Nanobody substitutions against a Pseudomonas winged helix-turn-helix protein

The target is a winged helix-turn-helix domain-containing protein from Pseudomonas.

Target sequence: MTTTIQSSSSSAQRARLLARLQLGPIDTLTARRELNILMPAARIKELKERGNPISKQSISMTDEQGRTHHGIALYYLTQTGE

Starting nanobody, numbered sequentially along the chain: EVQLVESGGGVVQPGGSLRLSCAASGFTISDYDLYWYRQAAGIERELIATILNDGIKAYVDSVKGRFTISRDNSENTMYLQMNSLRAEDTGLYYCARSGMLLNGKMYWGQGTLVTVSS

Predicted complex (target, then binder):
Amino acid sequence: MTTTIQSSSSSAQRARLLARLQLGPIDTLTARRELNILMPAARIKELKERGNPISKQSISMTDEQGRTHHGIALYYLTQTGE
Amino acid sequence: EVQLVESGGGVVQPGGSLRLSCAASGFTISDYDLYWYRQAAGIERELIATILNDGIKAYVDSVKGRFTISRDNSENTMYLQMNSLRAEDTGLYYCARSGMLLNGKMYWGQGTLVTVSS
């Protein structure tokens, strides 16, 4: 069995992602590029299983070249009014 | 001291328009990512729009084409222009600022109520 590149650092990836989610929403493209997380959806699923309530939205966003990208997954900590 | 104060909420008929304002103090709005969230009764607060510090805007699908986020750096104020309002847009609208790396939590306003009813 060949271990994928993310298996040795899944715990580290979850820690980076959870810490970043404290600061605000993050989209999957940014998570891959800036947090070095190859499969952000998998790490989100694992964080939710560990008791972290996380919301997902589909967003549209225009890049630096003026191109609009649709259907980008964006994640944020679930916000409840206390 | 960081503060965010929302205004502009009110009662409006379906198809109507409202402009929400978020007056910021204690920081320069162009240095941070800013967000609009809303919360309807019985559900979680949901993100609806964001304006990044470099001016890039993003919208969730349910508001794209109807809502426009903007900011006026000289007034240190963010806006949400809401057009073609629907009953499902009823809720408490919050502005928010991104957190800082250390000890970071997002900063929130108190909310302004938008009611869309005939």
């Amino acid at each position: 069995m060949t271990t994928t590149i993310q298996s040795s650092s899944s715990s580290a990836q979850r820690a980076r992602l959870l810490a970043r989610l404290q600061l605000g929403p993050i989209d999957t493209l940014t998570a891959r590029r800036e947090l070095n997380i190859l499969m952000p959806a998998a790490r989100i699923k694992e964080l939710k299983e560990r008791g972290n309530p996380i919301s997902k939205q589909s967003i549209s966003m225009t890049d630096e070249q003026g191109r609009t990208h649709h259907g980008i997954a964006l994640y944020y900590l679930t916000q409840t009014g206390e | 001291e960081v503060q965010l104060v929302e205004s502009g909420g009110g009662v409006v008929q379906p198809g109507g328009s409202l402009r929400l304002s978020c007056a910021a103090s204690g920081f320069t709005i162009s240095d941070y990512d800013l967000y609009w969230y809303r919360q309807a009764a019985g559900i979680e607060r949901e993100l609806i729009a964001t304006i990044l510090n470099d001016g890039i805007k993003a919208y969730v699908d349910s508001v794209k084409g109807r809502f426009t986020i903007s900011r006026d750096n000289s007034e240190n104020t963010m806006y949400l222009q809401m057009n073609s309002l629907r009953a499902e847009d009823t809720g408490l609208y919050y502005c928010a600022r991104s957190g800082m790396l250390l000890n970071g939590k997002m900063y929130w306003g108190q909310g302004t109520l938008v009611t869309v009813s005939s």

All structures and outcomes described here are computed predictions, and none has been checked by experiment.

1. The substitution I56→T, in the binder's CDR2, is predicted to be helpful, and this candidate replaces the starting design as the incumbent. Isoleucine rests against the target's M61, whereas the smaller, more polar threonine only grazes M61 and T62. A large hydrophobic side chain therefore seems unnecessary here, although the lighter contact does not itself explain the gain.

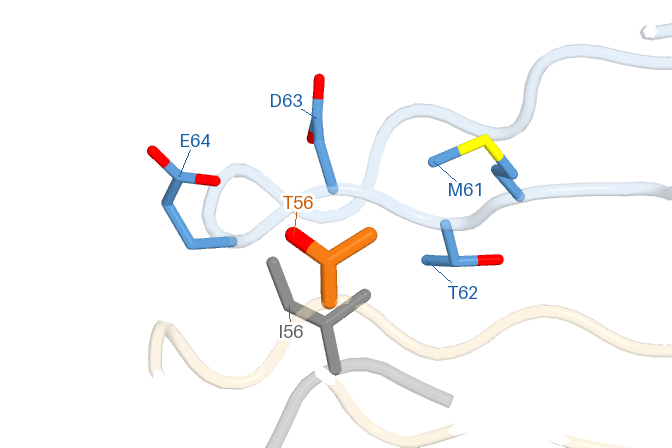
I56→T beside target residues M61, T62, D63 and E64, with the old side chain in gray, the new one in orange and the target's residues in blue. These views use one predicted model apiece and draw its polar contacts as dashes; some don't hold up in repeat predictions, and the text doesn't count them.

2. With Y35→H in CDR1, the candidate scores above the incumbent and takes its place. Both rings lie against the target's P25, a common pairing for proline. Elsewhere, the binder's D61 loses its packing against target S58, and its M106 no longer leans on target L23. The smaller ring may fit more comfortably beside the proline, but no new contact accounts for the improvement.

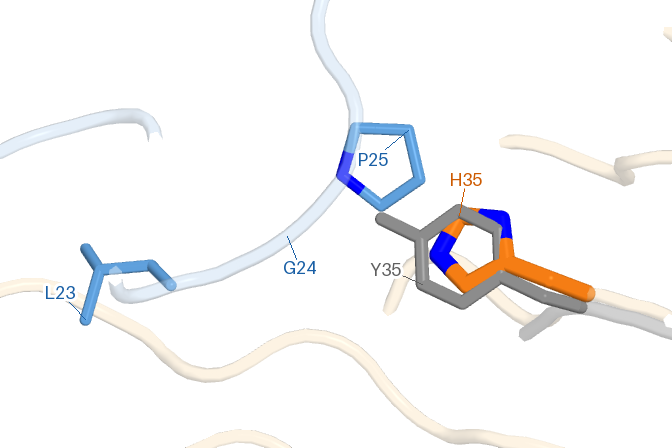
Y35→H, shown with the target's L23, G24 and P25.

3. K57→I in CDR2 is predicted to be harmless but brings no advantage, so lysine stays. With either residue, the binder's backbone forms a hydrogen bond to the backbone of target T62. That bond needs no side-chain atoms, which probably explains why exchanging a charged group for a hydrophobic one matters so little.

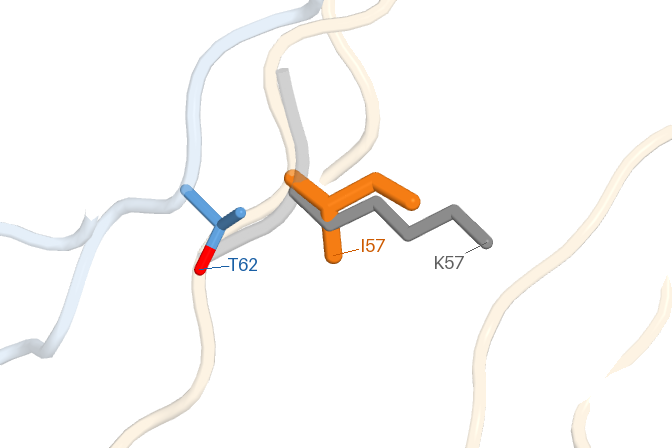
K57→I next to the target's T62.

4. The candidate carrying S98→Y in CDR3 ranks far worse than the incumbent and is set aside. Serine sits lightly against the target's L23, G24 and P25. With tyrosine, no reliable arrangement of the complex emerges, so its contacts cannot be described. A plausible reading is that the ring needs more room than this part of the target leaves.

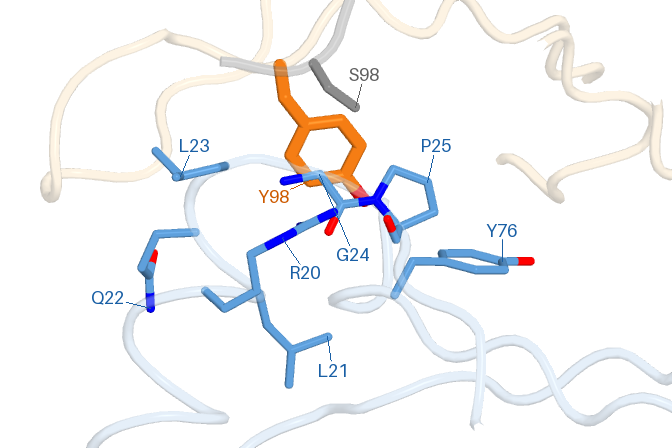
S98→Y laid onto the earlier design's pose, with target residues R20 to P25 and Y76.

5. G99→E, also in CDR3, is predicted to destabilize the complex greatly, and glycine is retained. The main-chain hydrogen bond to target L23 survives, glutamate adds packing against that residue, and the binder's D61 regains its packing with target S58. These added contacts do not explain the loss. One possible cost is that a charged group must give up some surrounding water to lie beside a leucine.

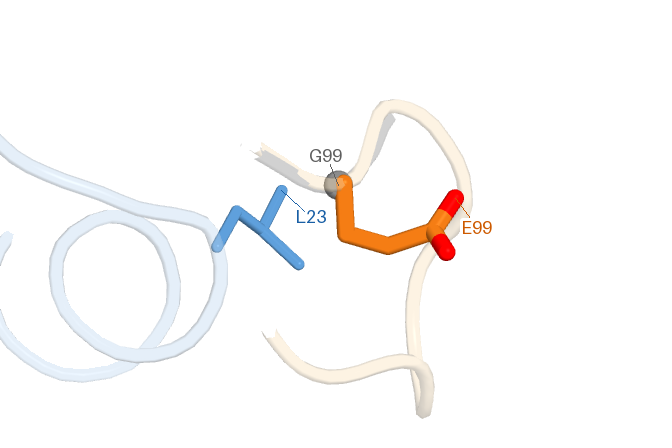
G99→E alongside the target's L23.

6. M106→L in CDR3 scores below the incumbent and is not carried forward. Methionine fits against the target's G24 and P25, while leucine only skims these and nearby residues. The binder's S98 gains a hydrogen bond to the backbone of target L23, but its L47 loses a backbone hydrogen bond to target Q57. Since both side chains are hydrophobic, the likely difference is shape: flexible, unbranched methionine can reach a surface that leucine fits poorly.

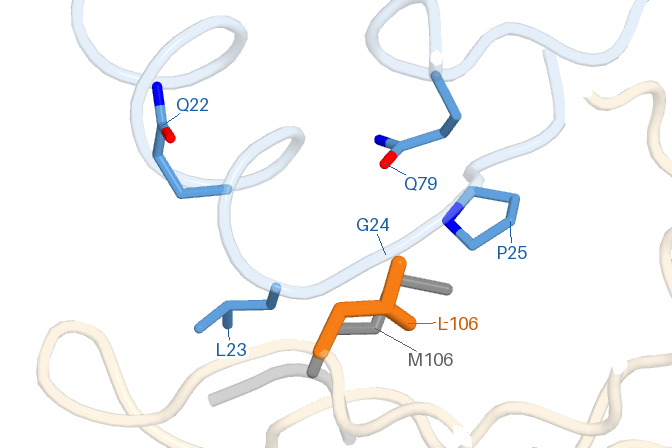
M106→L with target residues Q22, L23, G24, P25 and Q79.

7. G55→N in CDR2 ranks about level with the incumbent, which stands. Glycine makes only glancing contact with the target's E64, and asparagine finds no consistent partner. There appears to be little interaction to lose here, and the new amide supplies none.

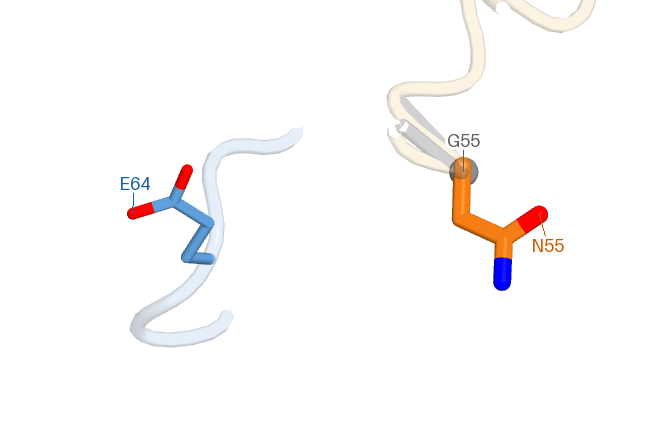
G55→N near the target's E64.

8. In CDR3, G104→S is predicted to be neutral and is not adopted. Glycine brushes the target's L23, and serine brushes both Q22 and L23. The position seems to lie at the rim of the interface, where a small hydroxyl group fits without forming a hydrogen bond to the target.

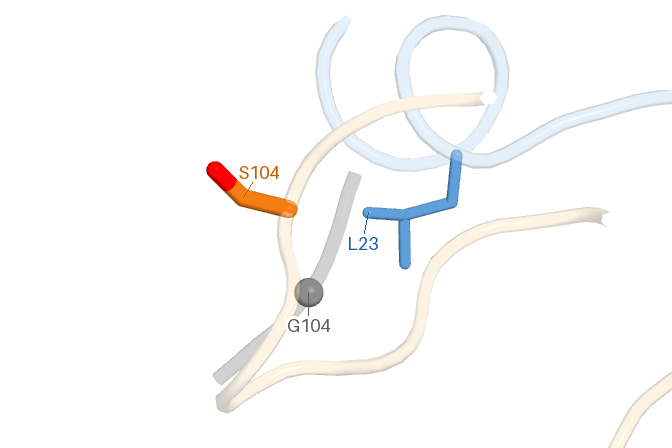
G104→S, shown with the target's L23.

9. The CDR3 substitution L102→N leaves the ranking essentially unchanged, so the incumbent keeps leucine. Neither residue maintains contact with the target. Replacing a hydrophobic side chain with a polar one can be costly within an interface, but here it presumably happens too far away to matter.

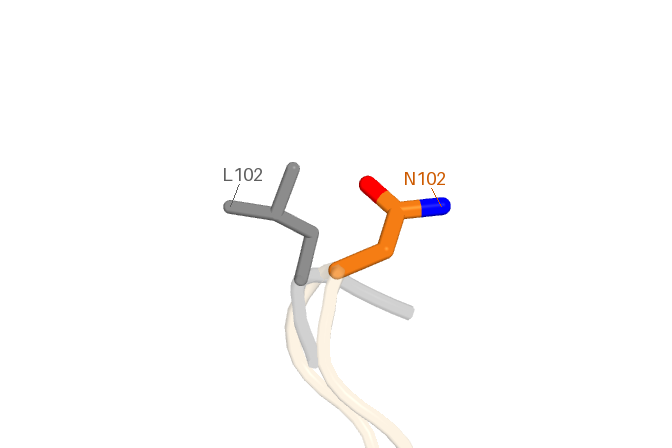
L102→N, with no target residue close enough to be drawn.

10. L52→R in CDR2 is predicted to stabilize the complex, and this candidate becomes the incumbent, carrying T56 and H35 with it. Leucine has only marginal contact with the target's M61. Arginine lies near the target's R33, and two positive charges would ordinarily repel, so the contacts do not explain the gain. A polar, flexible side chain may suit surroundings that also include the target's acidic D27 and E34, though no salt bridge to either is predicted.

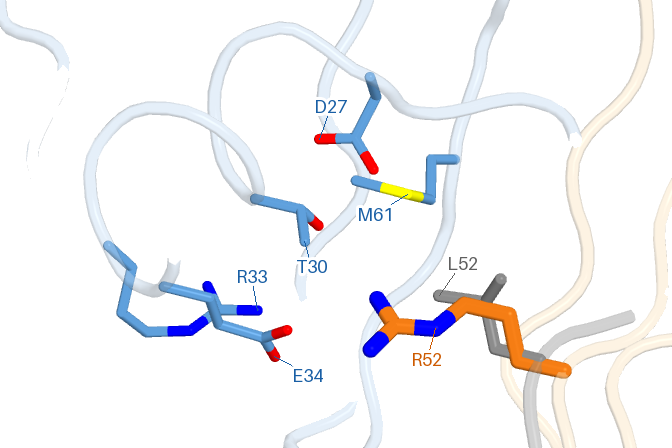
L52→R among target residues D27, T30, R33, E34 and M61.

11. With S98→G in CDR3, the candidate scores about the same as the incumbent, and serine remains. Serine's faint contact with target L23, G24 and P25 shrinks to L23 alone, while the binder's M106 trades packing against P25 for packing against L23. The serine hydroxyl thus appears dispensable, and smallness may be the main requirement at this position.

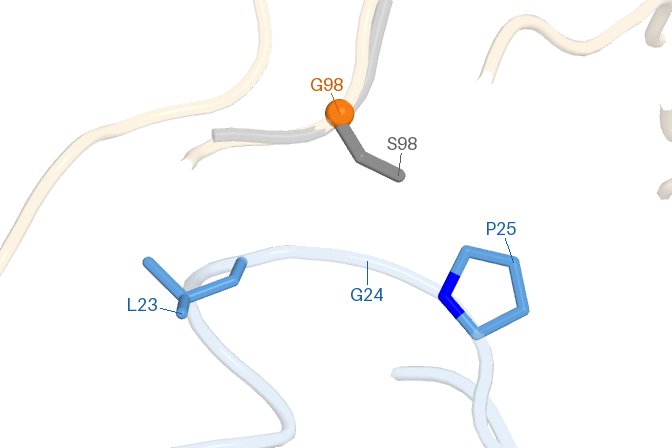
S98→G beside the target's L23, G24 and P25.

12. K57→V in CDR2 is predicted to be harmless, with no gain that would displace the incumbent. Valine preserves the backbone hydrogen bond to target T62, just as isoleucine does. The similar results for all three residues support the idea that this position contributes through its main chain.

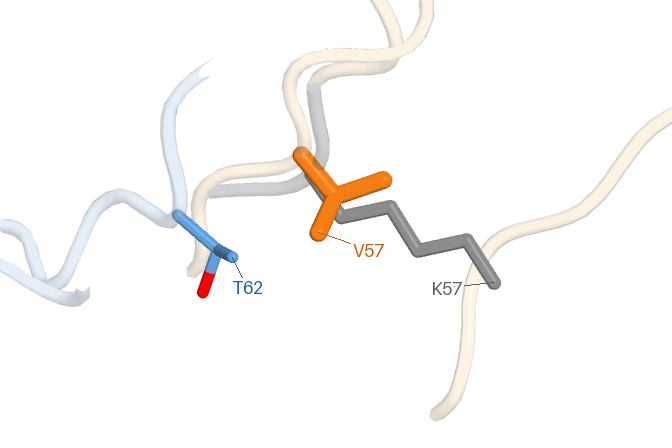
K57→V with the target's T62.

13. The candidate with G99→A in CDR3 ranks alongside the incumbent, which keeps glycine. Alanine holds the backbone hydrogen bond to target L23 and also packs against that leucine. There is apparently room for a methyl group, so the glutamate result is unlikely to reflect a strict need for glycine.

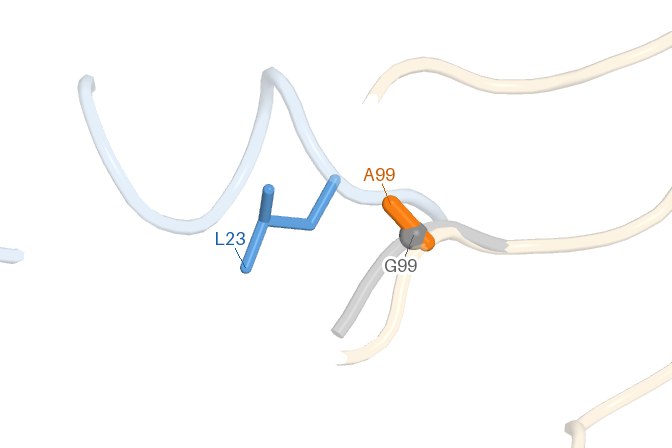
G99→A next to the target's L23.

14. A58→R in CDR2 is predicted to be very harmful and is dropped. Alanine nestles against the target's M61. Arginine keeps that contact, reaches target I59 and forms a salt bridge with target D27. However, the binder's R45 loses both its backbone hydrogen bond and its packing with target Q79, and the binder's T56 loses the packing against M61 that it has in the incumbent. Accommodating the long side chain may shift the whole binder, costing more than the salt bridge returns.

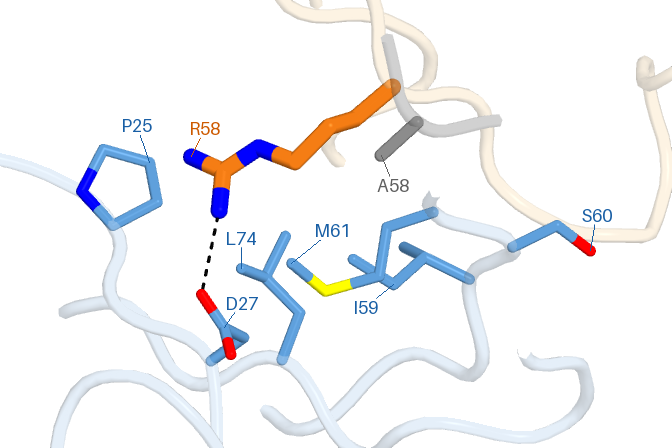
A58→R with target residues P25, D27, I59, S60, M61 and L74.

15. G99→K in CDR3 scores far below the incumbent and is discarded. The backbone hydrogen bond to target L23 persists, so the contacts offer no direct explanation. Because lysine and glutamate both fare badly while alanine is tolerated, the likely problem is length, or charge of either sign.

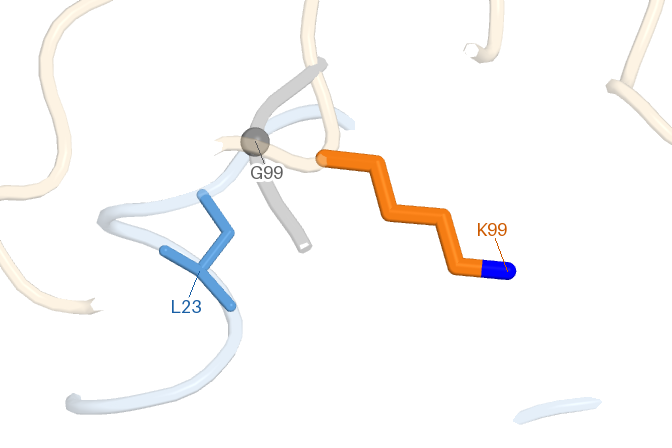
G99→K, shown with the target's L23.

16. With R52→F in CDR2, the candidate ranks much worse, and arginine stays. Phenylalanine removes the like-charge pairing with target R33 and settles against target M61, while the binder's M106 gains packing with target L23. These changes look favorable and leave the result unexplained. As arginine also outranks leucine, the site may prefer a polar or positive side chain to a hydrophobic one.

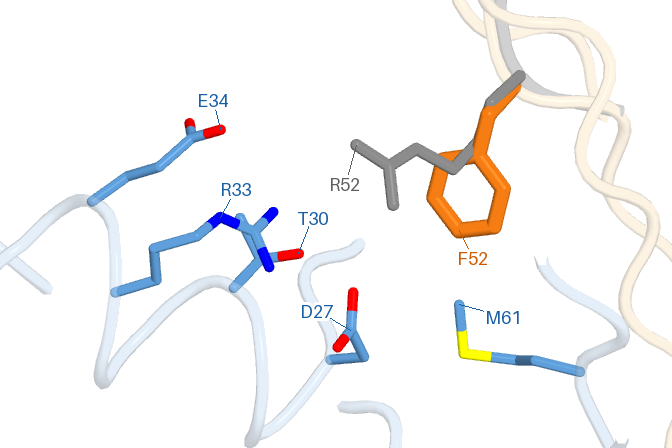
R52→F among the target's D27, T30, R33, E34 and M61.

17. S98→I in CDR3 is predicted to destabilize the complex severely, so the incumbent stands. Serine just reaches the target's L23, G24 and P25, whereas the isoleucine candidate cannot be placed on the target with confidence. With glycine tolerated and both tyrosine and isoleucine strongly disfavored, crowding is the simplest inference.

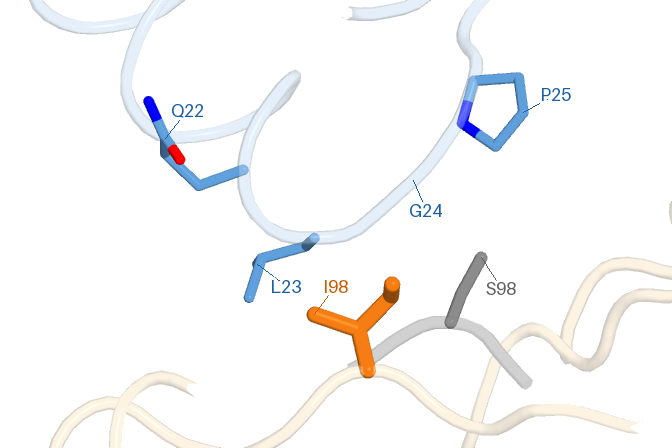
S98→I beside target residues Q22, L23, G24 and P25.

The best design overall combines Y35→H, L52→R and I56→T. It ranks far better than the starting nanobody, and its interface is predicted with confidence.

Final sequence: EVQLVESGGGVVQPGGSLRLSCAASGFTISDYDLHWYRQAAGIERELIATIRNDGTKAYVDSVKGRFTISRDNSENTMYLQMNSLRAEDTGLYYCARSGMLLNGKMYWGQGTLVTVSS

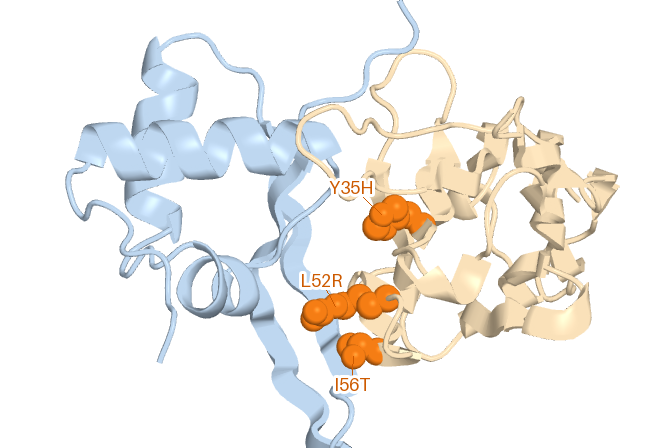
The whole final complex, with the target in pale blue, the binder in pale orange and the side chains that differ from the start as orange spheres.

The predictions favor a binder that pairs its backbone with a target strand: binder K57, Y59 and D61 form main-chain hydrogen bonds with target T62, S60 and S58, respectively. The framework supplies much of the remaining interface. Binder Y37 and L47 meet target Y76, with L47 also covering P25 and L74. Binder E46, L47 and V60 engage target Q57, binder K64 hydrogen-bonds to target S60 and H70, and binder E44, R45 and W108 lie against target T78 or Q79. These framework positions are not varied, so their importance is inferred from contacts alone.

Facing the target's L23 to P25, the predictions favor histidine over tyrosine at binder position 35, methionine over leucine at 106, serine or glycine at 98, and glycine or alanine at 99. Around target M61, they favor arginine at binder position 52, threonine at 56 and a small alanine at 58. Binder positions 55, 57, 102 and 104 tolerate the substitutions tried. The choices to avoid are bulk at 98, long charged side chains at 99, arginine at 58 and phenylalanine at 52, even where they add modelled contacts.